# Designing an antibody Fv against a Bacillus group-specific protein

The site on this Bacillus group-specific protein poses a problem of mixed chemistry. Its largely helical surface sets proline, leucine and tryptophan among lysines and many acidic residues. A binder must cover the nonpolar groups while offering partners to the charges it takes away from water.

Target sequence: MSKFNSDVQGVLQRILKEKQPELLWIVNCRDFSILEIETIHELRDILADELIEKGFDEQDNINDFGRDLEKLIDVFGDLLP

Starting design: VH: QVQLQESGPGLVKPSETLSLTCTVSGFSHDELVVHWVRQAPGKGLEWLGVIDIFDDATYNTPFTSRLTISVDTSKNQFSLKLSSVTAADTAVYYCARLWPRDGGHWGQGTLVTVSS VL: EIVLTQSPDFQSVTPKEKVTITCRASQSIKNRVHWYQQKPDQSPKLLIKHASYLESGIPSRFSGSGSGTDFTLTINSLEAEDAATYYCQQAYKVPYTFGQGTKLEIK

A model of the two together, with the target as the first chain:
């Protein structure tokens, strides 16, 4: 089964193209148990930065992009011991 | 072990197109991302662009109109073309994998001189 | 564009002494800084990743620190083979950029 729905997968791809192209293989990854802890932390740091930069509207309310980022952060956070 | 090797002509005339090839071995194709970096004589390092596993290239802003980075996956070959060159494009050109976890993997570099 | 400014541009140093090189970013790049060593006629070699993580095979006399905008590469007991040019690189977002370099020479 897919680890993400298609909308969230596309969000991850766009972010990694800008922030860390070397991790783009993760967009197609079907088995996240192979991810090393250091890689998971790097991904979560990148996603958290995007959340801070673009995940809120002018009233500091989370927007749709921010909600997608929180989902991604949680997916990778659930892989940590 | 990942290995990268640049090749191409060492001399290019002004206004012509500089064309380089990077041959890569020791890697899984599904993960390969190749960066191009150059260094003018006596100067620092300048990032030119990257081609990713989706065969999409991203270029440094000053080069968007002149630079093309591509891949031929059947030959494990990456190409750089820089059009309308001037003396300012004289440099050592590197192809590299910049993934920090695996350590950097850089080619030996190839000097390209732009001269009449 | 994220500009990295290194200091100093050049330093002549006595063996066994401590060397400190700084890198300042024009905006926060968190810990997304890498440090490279380049000897004459050689390709750059990665020393430190993510500001402070020593690359495998690099001598422990090298260390890195910092976050946000201010970063430091330290060589605790300089050896003759450390004569080289050192670059910081931001990997916070493309286009990636390098500092202008710091050249170290041995007295």
């Amino acid at each position: 089964m897919s680890k993400f729905n298609s909308d969230v997968q596309g969000v991850l791809q766009r972010i990694l193209k800008e922030k860390q192209p070397e991790l783009l293989w993760i967009v197609n990854c079907r088995d996240f148990s192979i991810l090393e802890i250091e890689t998971i932390h790097e991904l979560r740091d990148i996603l958290a930065d995007e959340l801070i930069e673009k995940g809120f509207d002018e009233q500091d309310n989370i927007n749709d992009f921010g909600r997608d980022l929180e989902k991604l952060i949680d997916v990778f956070g659930d892989l940590l011991p | 072990q990942v290995q990268l090797q640049e090749s191409g002509p060492g001399l290019v005339k002004p206004s012509e197109t500089l064309s380089l090839t990077c041959t890569v071995s020791g890697f899984s194709h599904d993960e390969l991302v190749v960066h191009w970096v150059r260094q003018a004589p006596g100067k620092g390092l300048e990032w030119l662009g990257v081609i990713d596993i989706f065969d999409d290239a991203t270029y440094n802003t000053p080069f968007t109109s002149r630079l093309t980075i591509s891949v031929d996956t059947s030959k494990n070959q990456f190409s750089l073309k820089l059009s309308s060159v001037t003396a300012a494009d004289t440099a050592v050109y590197y192809c590299a994998r910049l993934w920090p976890r695996d350590g950097g993997h850089w080619g030996q570099g190839t000097l390209v001189t732009v001269s009449s | 564009e994220i500009v990295l400014t290194q200091s100093p541009d050049f330093q002549s140093v006595t063996p066994k002494e401590k060397v400190t090189i700084t890198c300042r970013a024009s905006q926060s790049i968190k810990n997304r800084v890498h440090w490279y060593q380049q000897k004459p006629d050689q390709s750059p070699k990665l020393l430190i990743k993510h500001a402070s993580y020593l690359e495998s095979g690099i001598p422990s006399r090298f260390s890195g620190s910092g976050s946000g905008t201010d970063f430091t590469l330290t060589i605790n007991s300089l050896e003759a083979e450390d004569a080289a040019t050192y670059y910081c690189q931001q990997a916070y977002k493309v286009p990636y950029t390098f500092g202008q370099g710091t050249k170290l020479e041995i007295k």

All structures and binding outcomes here are computed, not measured. Binder residues carry the label VH or VL, and unlabelled residues belong to the target. Numbering runs sequentially along each chain and follows no antibody scheme. Each variant is built on the running best, initially the starting design.

1. With VH Asp56Ser, VH Trp99His and VL Tyr92Trp in place, the target is predicted to be engaged far worse than by the running best. Beforehand, VH Asp56 forms a salt bridge with Lys17, VH Trp99 rests against Leu23, and VL Tyr92 hydrogen-bonds to Glu53. The variant has no reliable modelled placement, so its new contacts are unknown, and no single swap can be blamed.

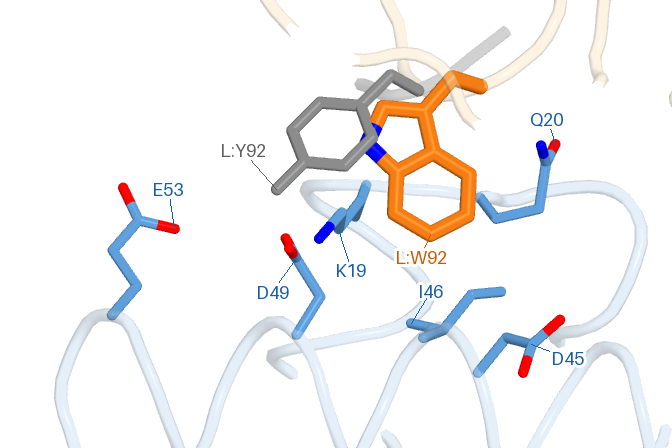
VL Tyr92Trp near Lys19, Asp49 and Glu53, with the old side chain gray, the new one orange and target residues blue. Only one of the repeated predictions is pictured each time, with dashes for its possible hydrogen bonds; a bond that most other predictions lack is treated as absent in the text.

2. Put simply, VH Trp99Met is predicted to make this binder stick far less tightly. A flexible chain replaces the rigid ring lying against Leu23, and the binding arrangement becomes uncertain. Nonpolar character alone appears insufficient here.

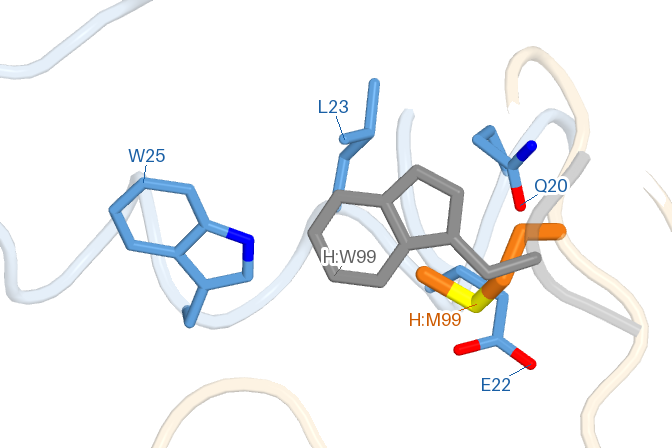
VH Trp99Met, laid onto the earlier design's pose, near Glu22, Leu23 and Trp25.

3. VH Asp52Ala is evaluated for its effect on binding, and the computed call is favorable. Alanine keeps the contact with Leu24 but gives up a salt bridge to Lys17. That lysine now pairs with VH Asp55 and gains a backbone hydrogen bond with VH Asp56, while VH Ile53 and VH Phe54 lose some packing. A small nonpolar group may suit Leu24 better when neighbors can satisfy the lysine. The swap is carried forward.

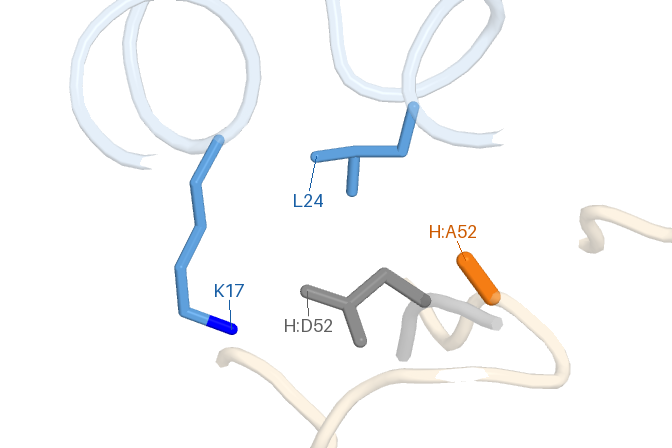
VH Asp52Ala beside Lys17 and Leu24.

4. With VH Trp99Gly and VL Tyr92Asp in place, the target is predicted to be engaged better than by the running best. Glycine trades the ring's packing against Glu22 and Leu23 for a backbone hydrogen bond to Glu22, and VH Pro100 settles against Glu42. The aspartate replaces a hydrogen bond to Glu53 with a salt bridge and a backbone hydrogen bond to Lys19. Loop freedom, charge pairing or both could account for the gain. Both swaps are kept.

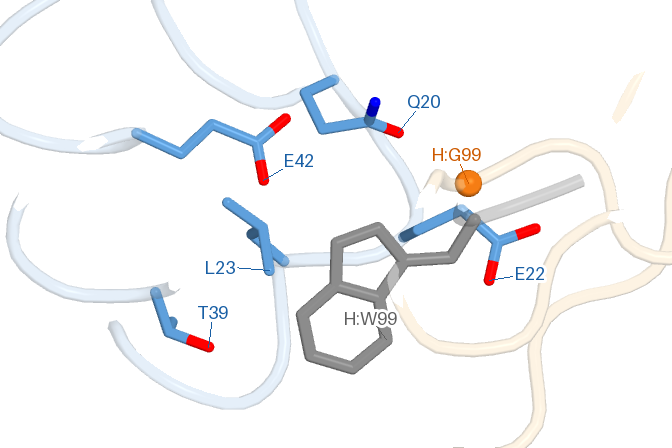
VH Trp99Gly near Glu22, Leu23 and Glu42.

5. Put simply, VL Asp92Tyr and VL Val94Thr are expected to make the binder stick less tightly. Tyrosine hydrogen-bonds to Lys19 and Glu53 but cannot keep the Lys19 salt bridge. Threonine adds a hydrogen bond to the Glu18 backbone while losing valine's packing on that residue. The lost charge pair may matter, though the swaps are not separated. Neither is kept.

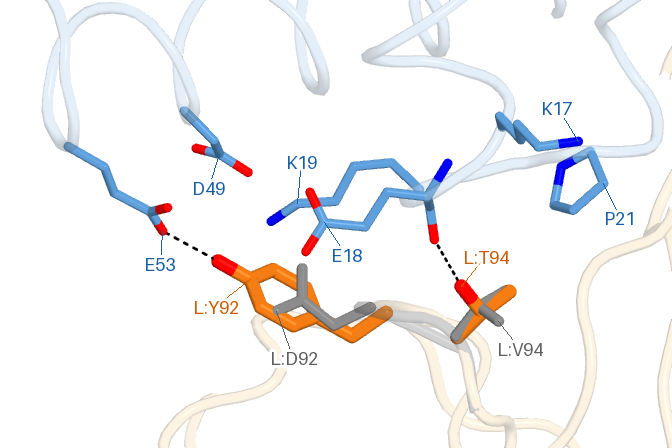
VL Val94Thr and VL Asp92Tyr near Glu18, Lys19, Pro21 and Glu53.

6. VH Arg101Asn is evaluated, and the predicted effect on binding is strongly unfavorable. Arginine only grazes Trp25, Glu36 and Thr39, whereas asparagine hydrogen-bonds to Thr39. Elsewhere, VH Val33 loses its contact with Pro21. These small changes do not readily explain so large a drop.

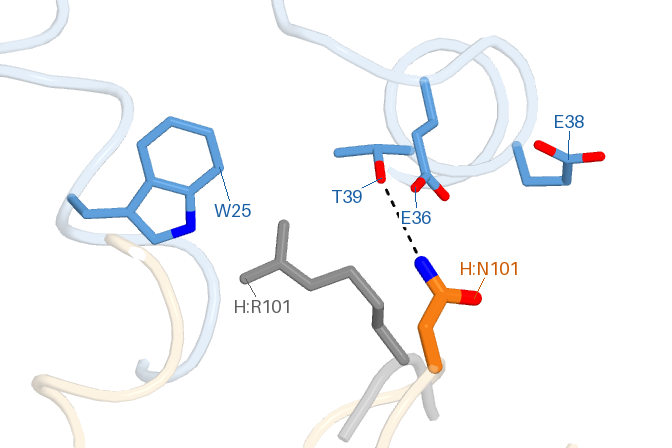
VH Arg101Asn near Trp25, Glu36 and Thr39.

7. With VH Pro100Lys in place, the target is predicted to be engaged about as well as by the running best. Both side chains lie against Glu42, and lysine forms no salt bridge despite its complementary charge. Proline stays.

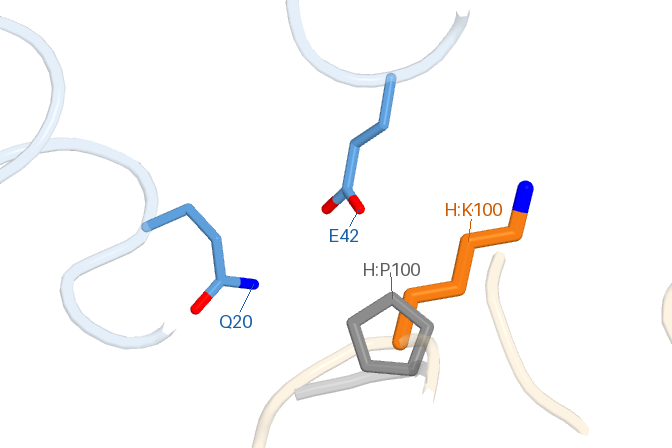
VH Pro100Lys beside Gln20 and Glu42.

8. In short, VH Val50Ile and VL Tyr96Asp make the modelled binder stick far less tightly. In the running best, the valine touches Pro21 and the tyrosine hydrogen-bonds to the Lys19 backbone. No dependable complex emerges for the variant, so crowding at Pro21 and the cost of burying a new charge are only possibilities.

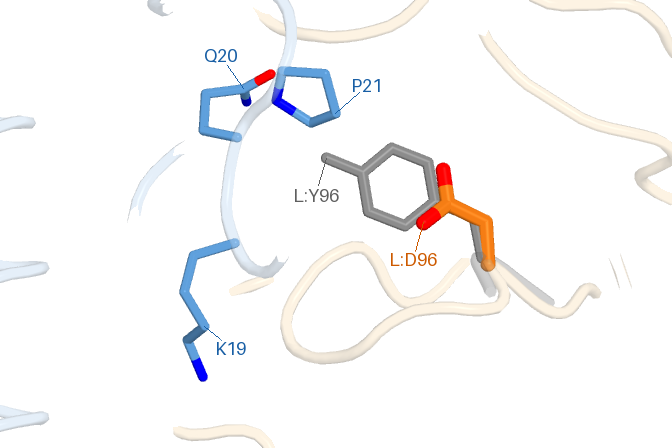
VL Tyr96Asp, laid onto the earlier design's pose, near Lys19, Gln20 and Pro21.

9. VH Glu31Val and VL Lys30Arg are evaluated together, and the computed call on binding is strongly unfavorable. The original glutamate leans on Trp25, while the lysine touches Asp49 and pairs with Glu53. Arginine preserves the positive charge, but the variant cannot be placed with confidence and the cause remains open.

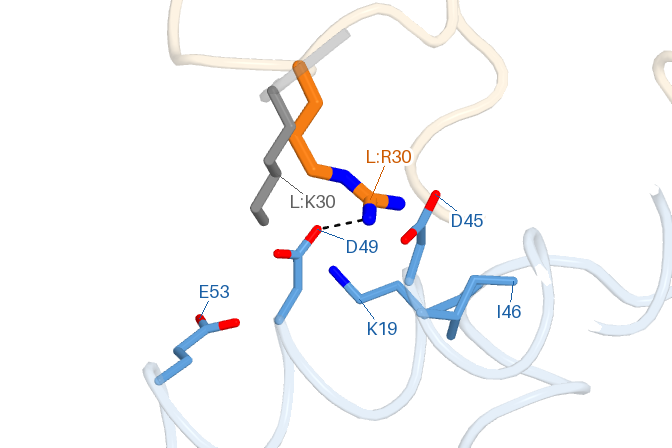
VL Lys30Arg near Lys19, Asp49 and Glu53.

10. With VH Glu31Gln and VH Asp56Asn in place, predicted engagement is far worse than for the running best. Amides replace acids that contact Trp25 and Lys17, respectively, and the new contacts are uncertain. Less negative charge near Lys17 might contribute, but neither swap is tested alone.

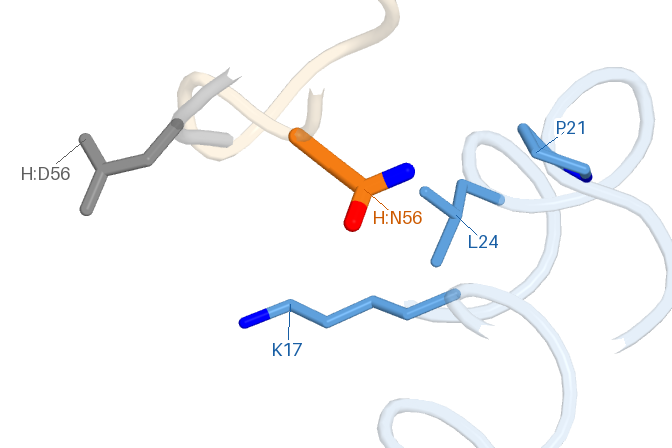
VH Asp56Asn near Lys17, Pro21 and Leu24.

11. Put simply, VH Glu31Tyr, VH Arg101Glu and VL Asp92Trp are predicted to loosen binding greatly. Tyrosine keeps the Trp25 contact and reaches Asn28. The new glutamate hydrogen-bonds to Thr39 but sits close to Glu42, and tryptophan lies against Lys19 and Asp49 without the former salt bridge. Repulsion and lost charge pairing plausibly outweigh the added packing.

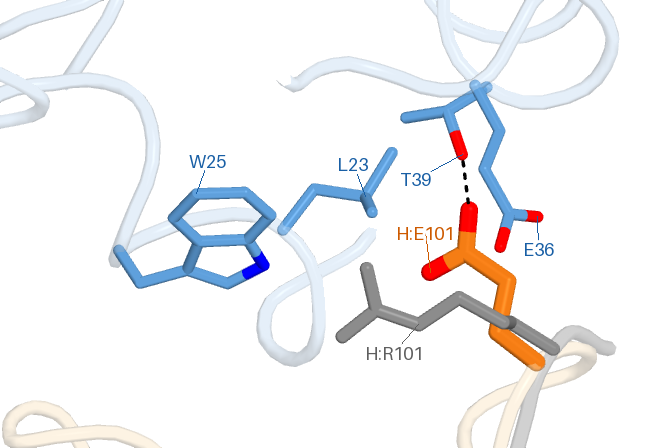
VH Arg101Glu near Trp25, Glu36 and Thr39.

12. VH Arg101Met is evaluated for its effect on binding, and the prediction is strongly unfavorable. The variant has no trustworthy placement, and arginine's glancing contacts again offer little explanation.

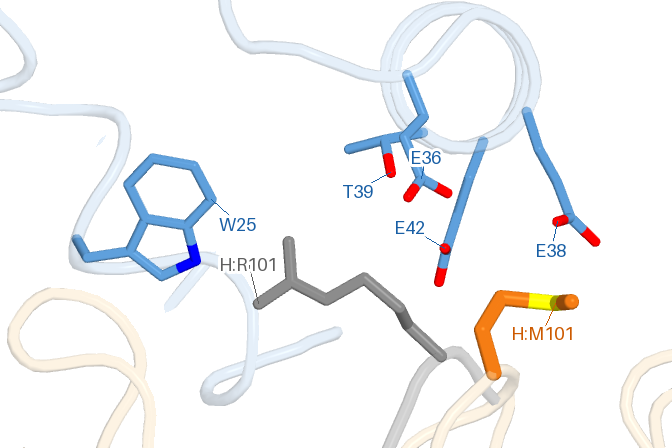
VH Arg101Met near Trp25, Glu38, Thr39 and Glu42.

13. With VH Gly99Ser, VL Arg32Phe and VL Val94Asn in place, the target is expected to be engaged far worse than by the running best. Beforehand, the glycine bonds to Glu22, and the valine covers Glu18 and Pro21. The arginine pairs with Asp49, touches Ile46 and bonds to the Asp45 backbone. Phenylalanine cannot supply those polar interactions, but the variant's geometry is unresolved and any of the swaps could be responsible.

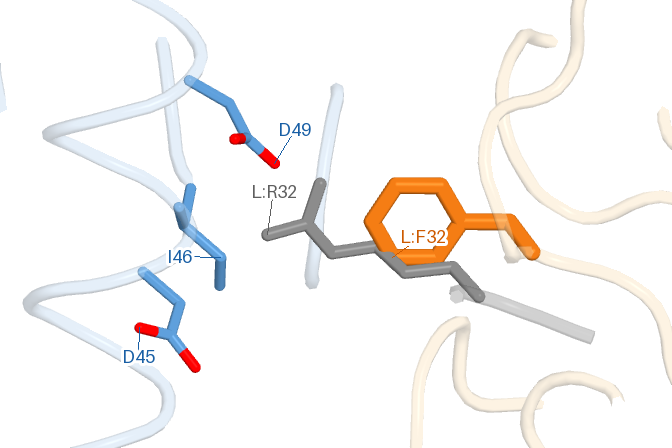
VL Arg32Phe beside Asp45, Ile46 and Asp49.

14. Put simply, VH Arg97Tyr is predicted to make the binder stick far less tightly. Arginine lies against Glu22 and forms a salt bridge with it, whereas tyrosine finds no lasting target contact. VH Gly99 also loses its bond to Glu22, and VH Pro100 leaves Glu42. The arginine probably both anchors Glu22 and helps position the loop.

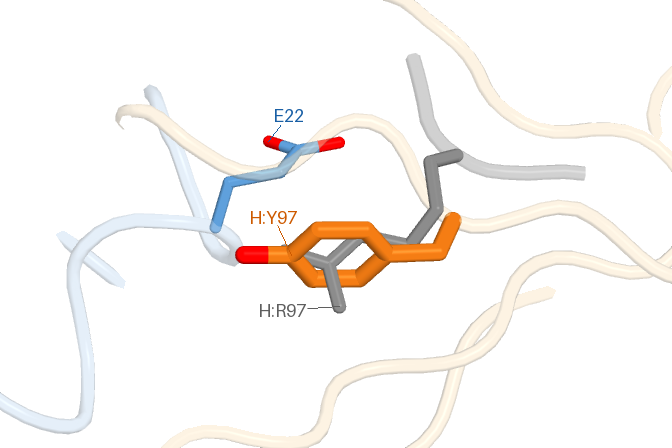
VH Arg97Tyr beside Glu22.

15. VH Glu31Gln, VH Arg101Ile and VL Ala91Phe are evaluated together, and the computed call on binding is favorable. Glutamine keeps the Trp25 contact, and isoleucine exchanges arginine's glancing contacts for packing against Glu38. Where alanine only brushes Lys19, VL Phe91 makes a backbone hydrogen bond with Gln20. VL His50 gains a hydrogen bond to Glu42, VH Pro100 reaches Gln20, and VL Lys30 switches its salt bridge from Glu53 to Asp49. No swap can take sole credit, and all three are kept.

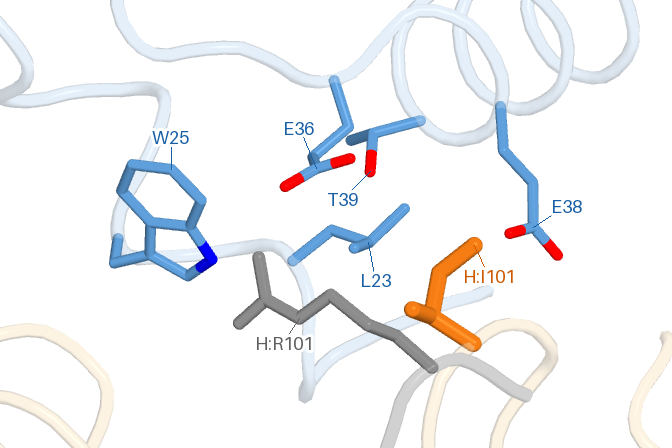
VH Arg101Ile near Trp25, Glu38 and Thr39.

The overall best is variant 15, which has a confidently modelled interface and is predicted to bind far better than the start. It carries VH Glu31Gln, VH Asp52Ala, VH Trp99Gly, VH Arg101Ile, VL Ala91Phe and VL Tyr92Asp.

Final design: VH: QVQLQESGPGLVKPSETLSLTCTVSGFSHDQLVVHWVRQAPGKGLEWLGVIAIFDDATYNTPFTSRLTISVDTSKNQFSLKLSSVTAADTAVYYCARLGPIDGGHWGQGTLVTVSS VL: EIVLTQSPDFQSVTPKEKVTITCRASQSIKNRVHWYQQKPDQSPKLLIKHASYLESGIPSRFSGSGSGTDFTLTINSLEAEDAATYYCQQFDKVPYTFGQGTKLEIK

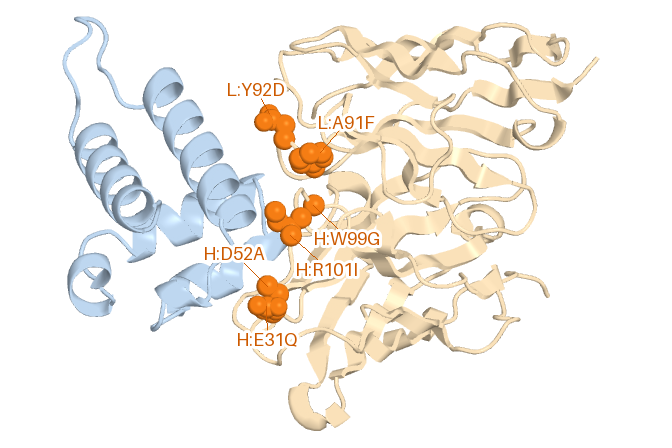
The whole final complex, with the target pale blue, the binder pale orange and side chains that differ from the start as orange spheres.

The predictions favor a binder centered on the stretch from Lys17 to Trp25. Glu22 is held by VH Arg97, VH His35 and the backbone of VH Leu98 and VH Gly99. Compact nonpolar side chains cover Pro21 (VH Val33, VH Val50 and VL Val94) and Leu24 (VH Ala52), while VL Tyr96 hydrogen-bonds to Lys19 and Gln20. Around this core, the favored charges are complementary: VH Asp55 faces Lys17, VL Asp92 faces Lys19, and VL Lys30 and VL Arg32 face Asp45 and Asp49.

The predictions argue against replacing VH Arg97 and, less directly, against trading the VL salt bridges for aromatic bulk or placing an acid beside Glu42. Methionine fares poorly at VH 99 and VH 101, as does asparagine at VH 101. Glycine and isoleucine, respectively, are favored there, though the evidence for each comes only with its accompanying swaps.